The target is a TonB C-terminal domain-containing protein from Bacteroidales.

Target sequence: MTTRHAVLCRLLMPALFAGSGYMISATAQNRVIYYRSQSRMTVSIQETSAYLPESVDEQPRFPGGEGAMIQFINNERRYPRSAYENAIEGRVLCSFIVEPDGKITNVEVVRGVDESLDREAMRVIQNMPRWEPGNIGGDKVAVYCLLPIPFRL

Starting minibinder sequence: MVIVRFKLNGREYEFLAEIGRRIVVIDATGEPISEELIEKILRYYAERRIGRVVFLTKEGPARVFTVTYSQ

Here is the predicted structure of the unmutated complex.
Amino acid sequence: MTTRHAVLCRLLMPALFAGSGYMISATAQNRVIYYRSQSRMTVSIQETSAYLPESVDEQPRFPGGEGAMIQFINNERRYPRSAYENAIEGRVLCSFIVEPDGKITNVEVVRGVDESLDREAMRVIQNMPRWEPGNIGGDKVAVYCLLPIPFRL
Amino acid sequence: MVIVRFKLNGREYEFLAEIGRRIVVIDATGEPISEELIEKILRYYAERRIGRVVFLTKEGPARVFTVTYSQ
């Protein structure tokens, strides 16, 4: 019963809602209030939300399924010369949001291995086709996804 | 992953977290996290050049905060 998708999301399970402070309303989900940092910089914090895969009825899917995704990654991934020459290996853990229209947004490296591998992992994800979005009760929703991109010699 | 700790109103809170170069993901699925604590955590990481903080909570969607600087 316990599966890898449960493990995949244990560290990064979401629930999301209110913006920071007093600007919380039903109409203003994408804006937060500024504050002054100790260095006199204005800091702007914008909130958005996305469900975890475990929290939806249908998880987002790469077009053609997991096998097609693995094939895409293998075909798209290019081992950076510097990492290759230094025998640097690992799995770059990336996060991104699959939007209700299937677009990928908010690509980040959550756990990196090496600067060049991290950059390549992000490039691979950014070049993915639109995914099939996740849904709750048939309603398409934004889903926060974690995907390790392996680099092995 | 690491354990991060924050004090608020005399109480100490601990979270499992993944700390990347520009993103921090905080596992707050154990119990509800107050808006006051969220703001304290956001301020802390904003001072440290983090561009995105994600809170995983027990119910509802992940709360994803994007931090930008001006001036």
């Amino acid at each position: 019963m316990t599966t890898r998708h449960a493990v995949l999301c244990r560290l990064l399970m979401p629930a999301l809602f209110a913006g920071s402070g007093y600007m919380i309303s039903a109409t203003a989900q994408n804006r937060v209030i500024y504050y002054r940092s100790q260095s006199r910089m204005t800091v702007s914090i914008q909130e958005t939300s996305a469900y975890l895969p475990e929290s939806v009825d249908e998880q987002p899917r790469f077009p053609g399924g997991e096998g097609a995704m693995i094939q895409f990654i293998n075909n798209e991934r290019r081992y950076p010369r510097s990492a290759y020459e230094n025998a640097i290996e690992g799995r770059v853990l990336c996060s991104f949001i699959v939007e209700p229209d299937g677009k990928i947004t908010n690509v980040e490296v959550v756990r990196g291995v090496d600067e060049s591998l991290d950059r390549e992992a992000m490039r691979v994800i950014q070049n993915m086709p639109r995914w099939e979005p996740g849904n709750i009760g048939g309603d398409k929703v934004a889903v926060y996804c974690l995907l390790p991109i392996p680099f092995r010699l | 992953m690491v354990i991060v700790r924050f004090k608020l109103n005399g109480r100490e809170y601990e979270f499992l977290a993944e700390i990347g170069r520009r993103i921090v993901v905080i596992d707050a699925t154990g119990e509800p996290i107050s808006e006051e604590l969220i703001e304290k955590i956001l301020r802390y990481y904003a001072e440290r050049r983090i561009g995105r903080v994600v809170f995983l909570t027990k119910e509802g969607p992940a709360r994803v905060f994007t931090v930008t600087y001006s001036q």

All structures and binding outcomes here are computed predictions, not experimental measurements.

The first variant carries the binder edit R52Q and ranks higher than the start. On strand 4, arginine forms a hydrogen bond with target N106 and a salt bridge with target E108, whereas glutamine only rests against E108. The pose shifts, and the contacts alone do not explain the gain. This variant becomes the current lead.

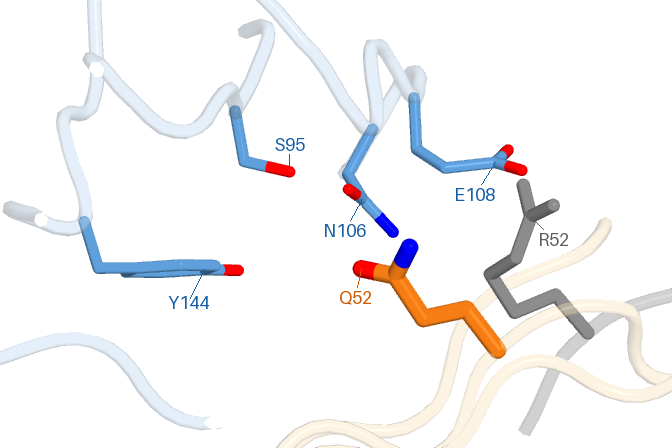
R52Q, with the old side chain in gray, the new one in orange, and target S95, N106, E108 and Y144 in blue. Here and below, any dashes link polar atoms that lie close in one sampled model; the description keeps to bonds found in a majority of the models.

Together, I3K and E12D are predicted to be neutral. The pose moves, but these positions on strands 1 and 2 have no lasting contact with the target before or after. Neither edit is kept.

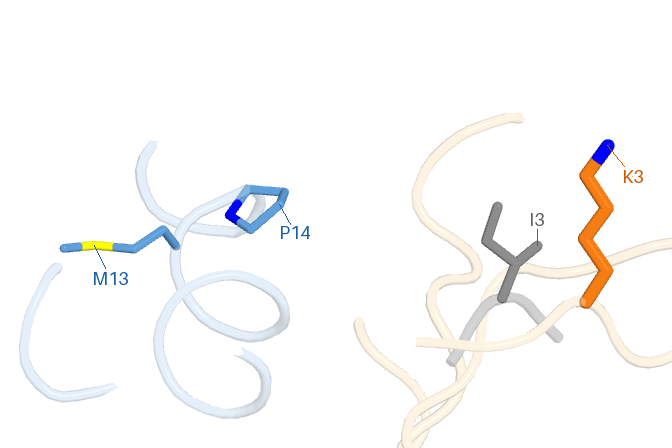
I3K, shown with target M13 and P14.

With G20H, the modelled interaction gets much stronger. Glycine on strand 2 only grazes target V110, while histidine lies against it, probably covering exposed hydrophobic surface. As the pose adjusts, binder Q52 gains a hydrogen bond to target Y144, and binder V64 meets the same tyrosine. Binder E18 loses its salt bridge to target R111, and binder Y69 leaves target M41. G20H joins the current lead.

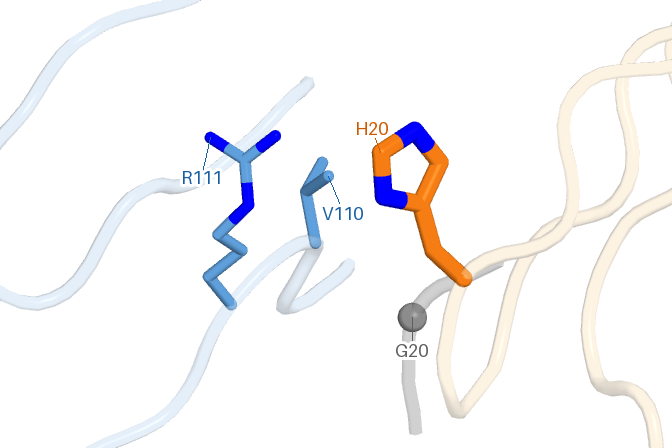
G20H beside target V110 and R111.

Q52M ranks far lower than the current lead. Methionine touches target N106 and E108 but cannot replace glutamine's hydrogen bond to target Y144. Binder V54 and V64 also lose contact with that ring, so the cost may come from loosening the whole patch. Q52 stays.

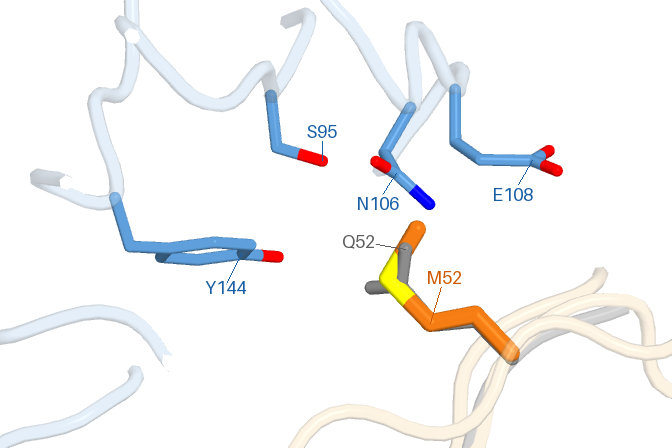
Q52M among target S95, N106, E108 and Y144.

Predicted affinity is much lower with V54F. This strand 4 position still contacts target Y144, but the pose changes, and the tyrosine loses its hydrogen bond with binder Q52 and its contact with binder V64. The larger side chain likely crowds a site that valine fits, and the edit is dropped.

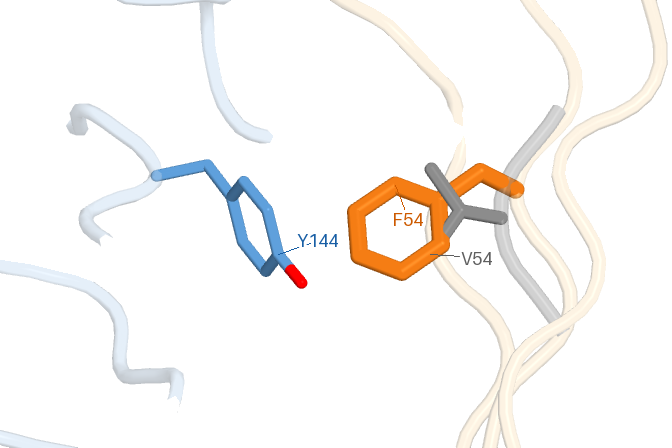
V54F next to target Y144.

The variant with L16E and E47D ranks level with the current lead. Position 16 on strand 2 makes no steady contact in either form. On helix 1, binder E47 touches target S37 and Q38 and hydrogen-bonds to the Q38 backbone. The shorter aspartate gives up these contacts, suggesting that they contribute little. Both edits are set aside.

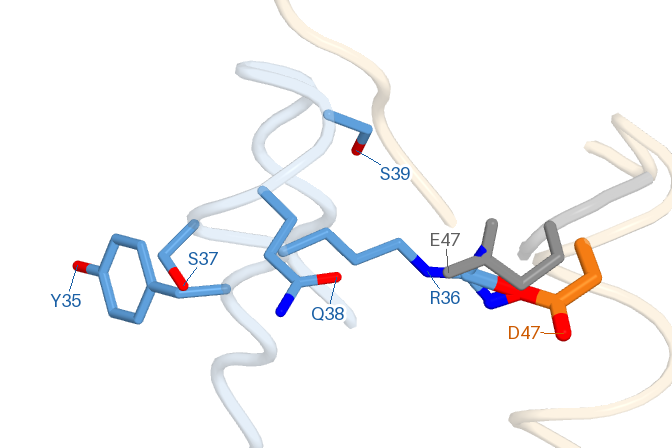
Binder E47D with the target stretch from Y35 to S39.

T66N leaves predicted affinity about the same. On strand 5, asparagine preserves threonine's backbone pairing with target Q46 and its hydrogen bond to target N106, and adds some packing against N106. Either small polar residue seems adequate, and T66 remains.

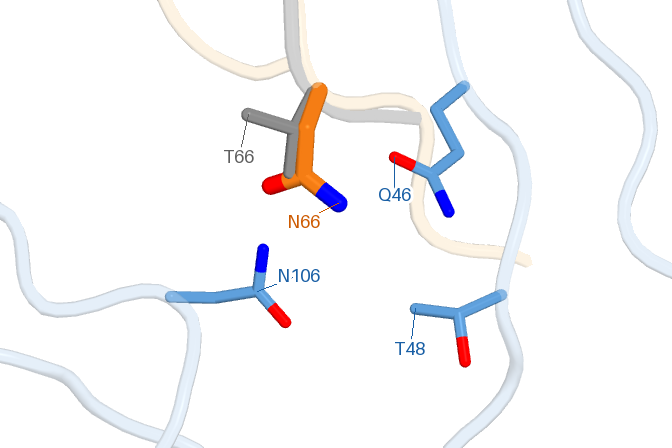
T66N with target Q46, T48 and N106.

R43H is predicted to be neutral. Both side chains lie against target Y35 from helix 1, so this contact apparently does not need arginine's length or full charge. The current lead is unchanged.

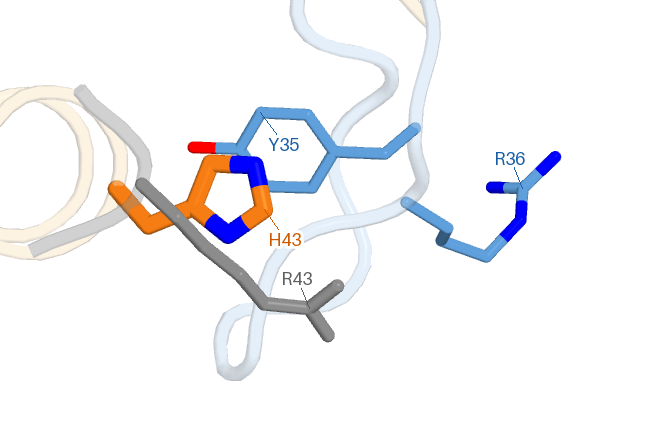
R43H near target Y35 and R36.

When P61V and R63E are combined, the modelled interaction gets much weaker. On strand 5, proline spans target S49, A50 and Y51, while valine reaches only Y51. Binder E63 gains a hydrogen bond to target S49, but replaces arginine's salt bridge to target E47 with a close approach of like charges. In the altered pose, binder G60 gains backbone hydrogen bonds to target L52 and S55, while binder Q52 loses its bond to target Y144 and binder V64 leaves target T48. Repulsion is a plausible cause, though the edits are not tested separately. Neither is kept.

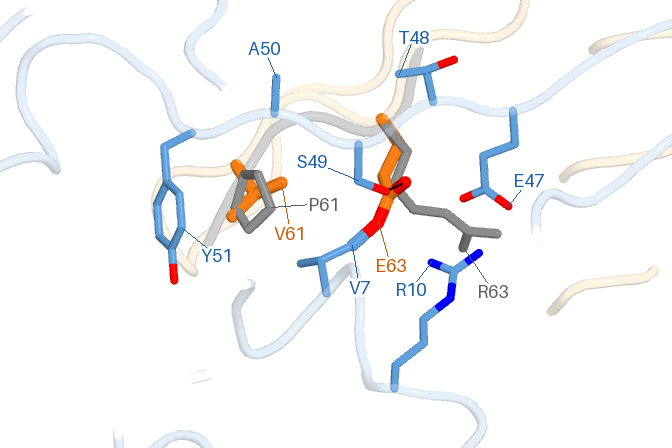
P61V and R63E with target E47 through Y51, the old binder overlaid on the new pose.

The pair G51K and P61K is predicted to be beneficial. In a binder loop, glycine only brushes target E108, whereas K51 forms a salt bridge with it. K61 retains only target Y51 from proline's contacts. The binder resettles, so that its H20 reaches target V109 and hydrogen-bonds to target D118, and its E18 regains the salt bridge to target R111. Binder I23 leaves target V110, and binder Q52 releases target E108 and Y144, so its hydrogen bond appears dispensable in this pose. The new charge pair may drive the gain, but neither edit is isolated. Both enter the current lead.

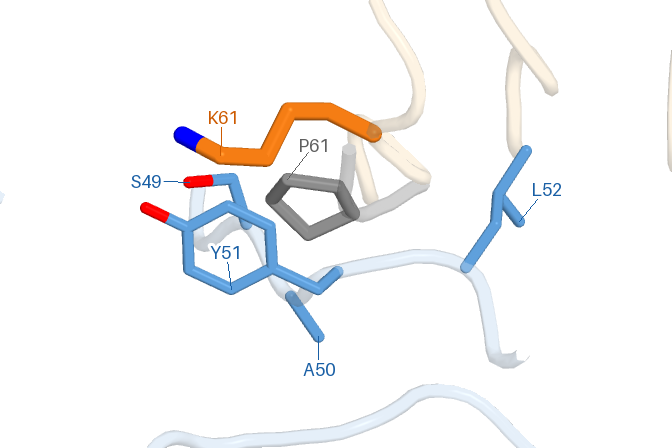
P61K with target S49, A50, Y51 and L52, the old binder overlaid on the new pose.

K51R makes no clear difference to the ranking. Arginine maintains the loop's salt bridge to target E108 through a shift in pose, suggesting that positive charge matters more than side-chain shape here. K51 is retained.

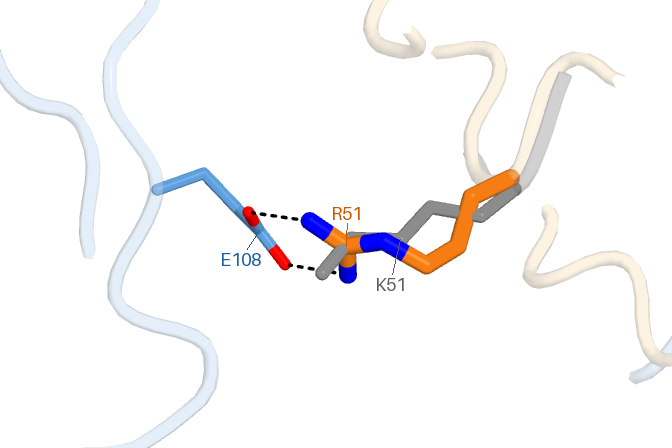
K51R beside target E108.

E18W with F65H gives lower predicted affinity. On strand 2, tryptophan trades the packing and salt bridge with target R111 for contact with target V110. On strand 5, histidine keeps phenylalanine's contacts with target I45 and E47 and adds a hydrogen bond to the latter. The pose also moves. Extra bulk at position 18 or reduced hydrophobicity at 65 could be responsible, and both edits are discarded.

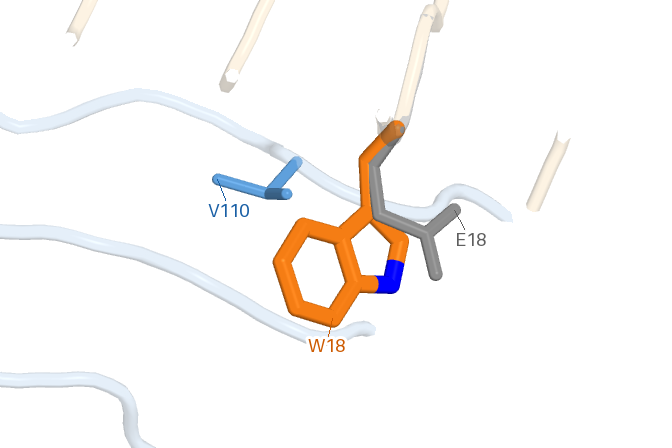
E18W with target V110, the old binder overlaid on the new pose.

The modelled interaction holds steady with E39R. Neither residue at this helix 1 position engages the target consistently, which may be why a charge reversal is tolerated. The pose shifts and binder E18 meets target V110, but the edit is not carried forward.

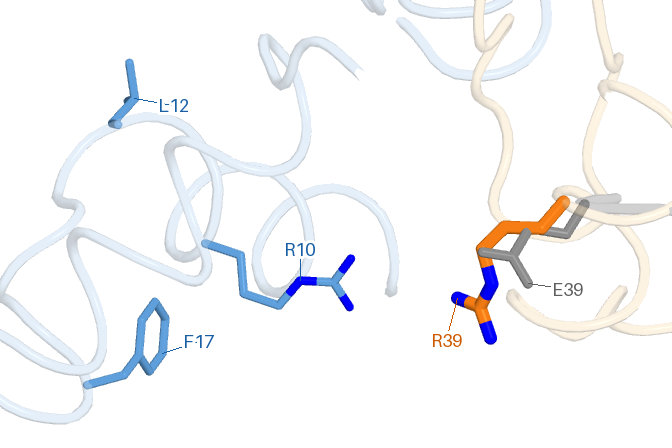
E39R, shown with target R10, L12 and F17.

Q71T ranks about the same as the current lead, despite a change in pose. The binder's terminal glutamine only skims target R40, and threonine has no persistent partner, so there seems little to lose. Q71 stays.

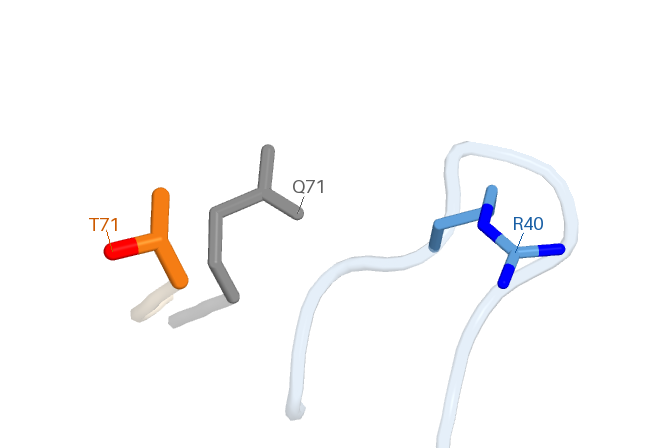
Q71T near target R40.

E18A is predicted to be neutral. Alanine removes the packing and salt bridge with target R111 and just grazes target V110 in the shifted pose. That bridge therefore looks expendable, and its loss alone is unlikely to explain the result for E18W with F65H. The current lead keeps E18.

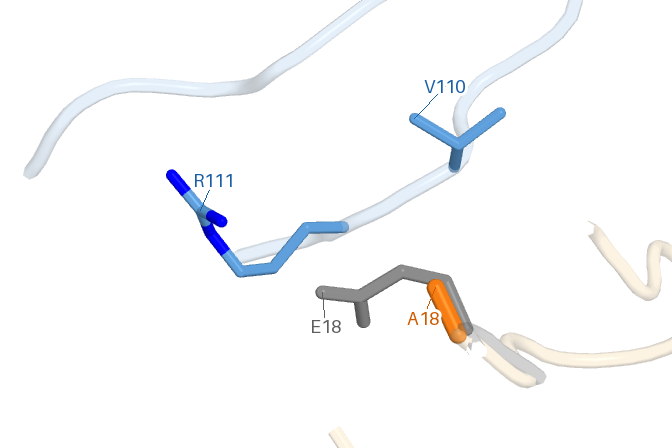
E18A with target V110 and R111.

With H20G and S70E, the modelled interaction gets weaker. Histidine lies along target V109, V110, R111 and G112 and hydrogen-bonds to target D118, while glycine leaves only a faint touch on V110. Position 70 on strand 5 keeps its backbone pairing with target T42. The pose shifts, bringing binder E18 and I23 onto target V110 and binder K61 onto target A50, without making up the difference. Given the earlier result for G20H alone, losing histidine is the likelier cause. Neither edit is kept.

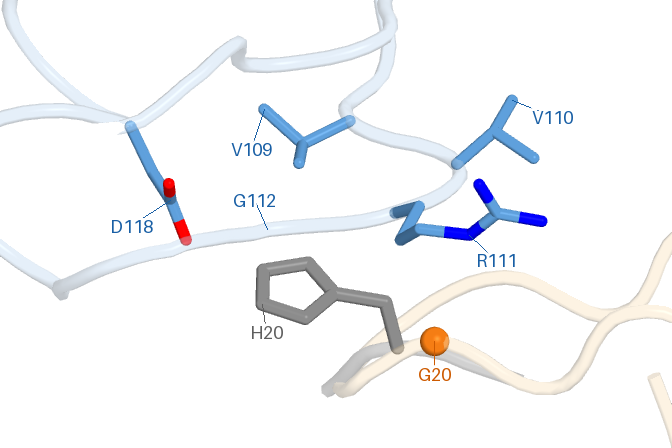
H20G with target V109, V110, R111, G112 and D118.

The best design overall carries G20H, G51K, R52Q and P61K. It ranks far higher than the start, and its interface is predicted with confidence.

Final sequence: MVIVRFKLNGREYEFLAEIHRRIVVIDATGEPISEELIEKILRYYAERRIKQVVFLTKEGKARVFTVTYSQ

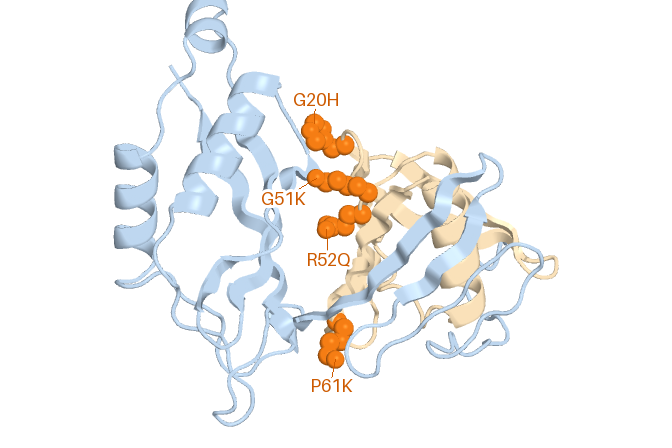
The final complex, with the target in pale blue, the binder in pale orange and the side chains that differ from the start as orange spheres.

For this target, the predictions favor a binder whose strand 5, from G60 to S70, pairs backbone to backbone with the target stretch from T42 to L52. Along that strand, hydrophobic F65 and V67 cover target I45, Y69 covers target M41 and V43, and positive R63 complements target E47. Beside it, compact hydrophobic residues at binder positions 54 and 64 suit target Y144.

The best-supported addition is histidine at binder position 20, against target V110 and within reach of target D118. Glutamine is favored over arginine or methionine at binder position 52. Lysine and arginine serve equally at 51, opposite target E108, although the gain there is seen only together with P61K.

The predictions argue against glycine at binder position 20 and a bulky aromatic at 54. On the less certain evidence of paired edits, they also disfavor an acid at 63 together with valine at 61, and tryptophan at 18 together with histidine at 65.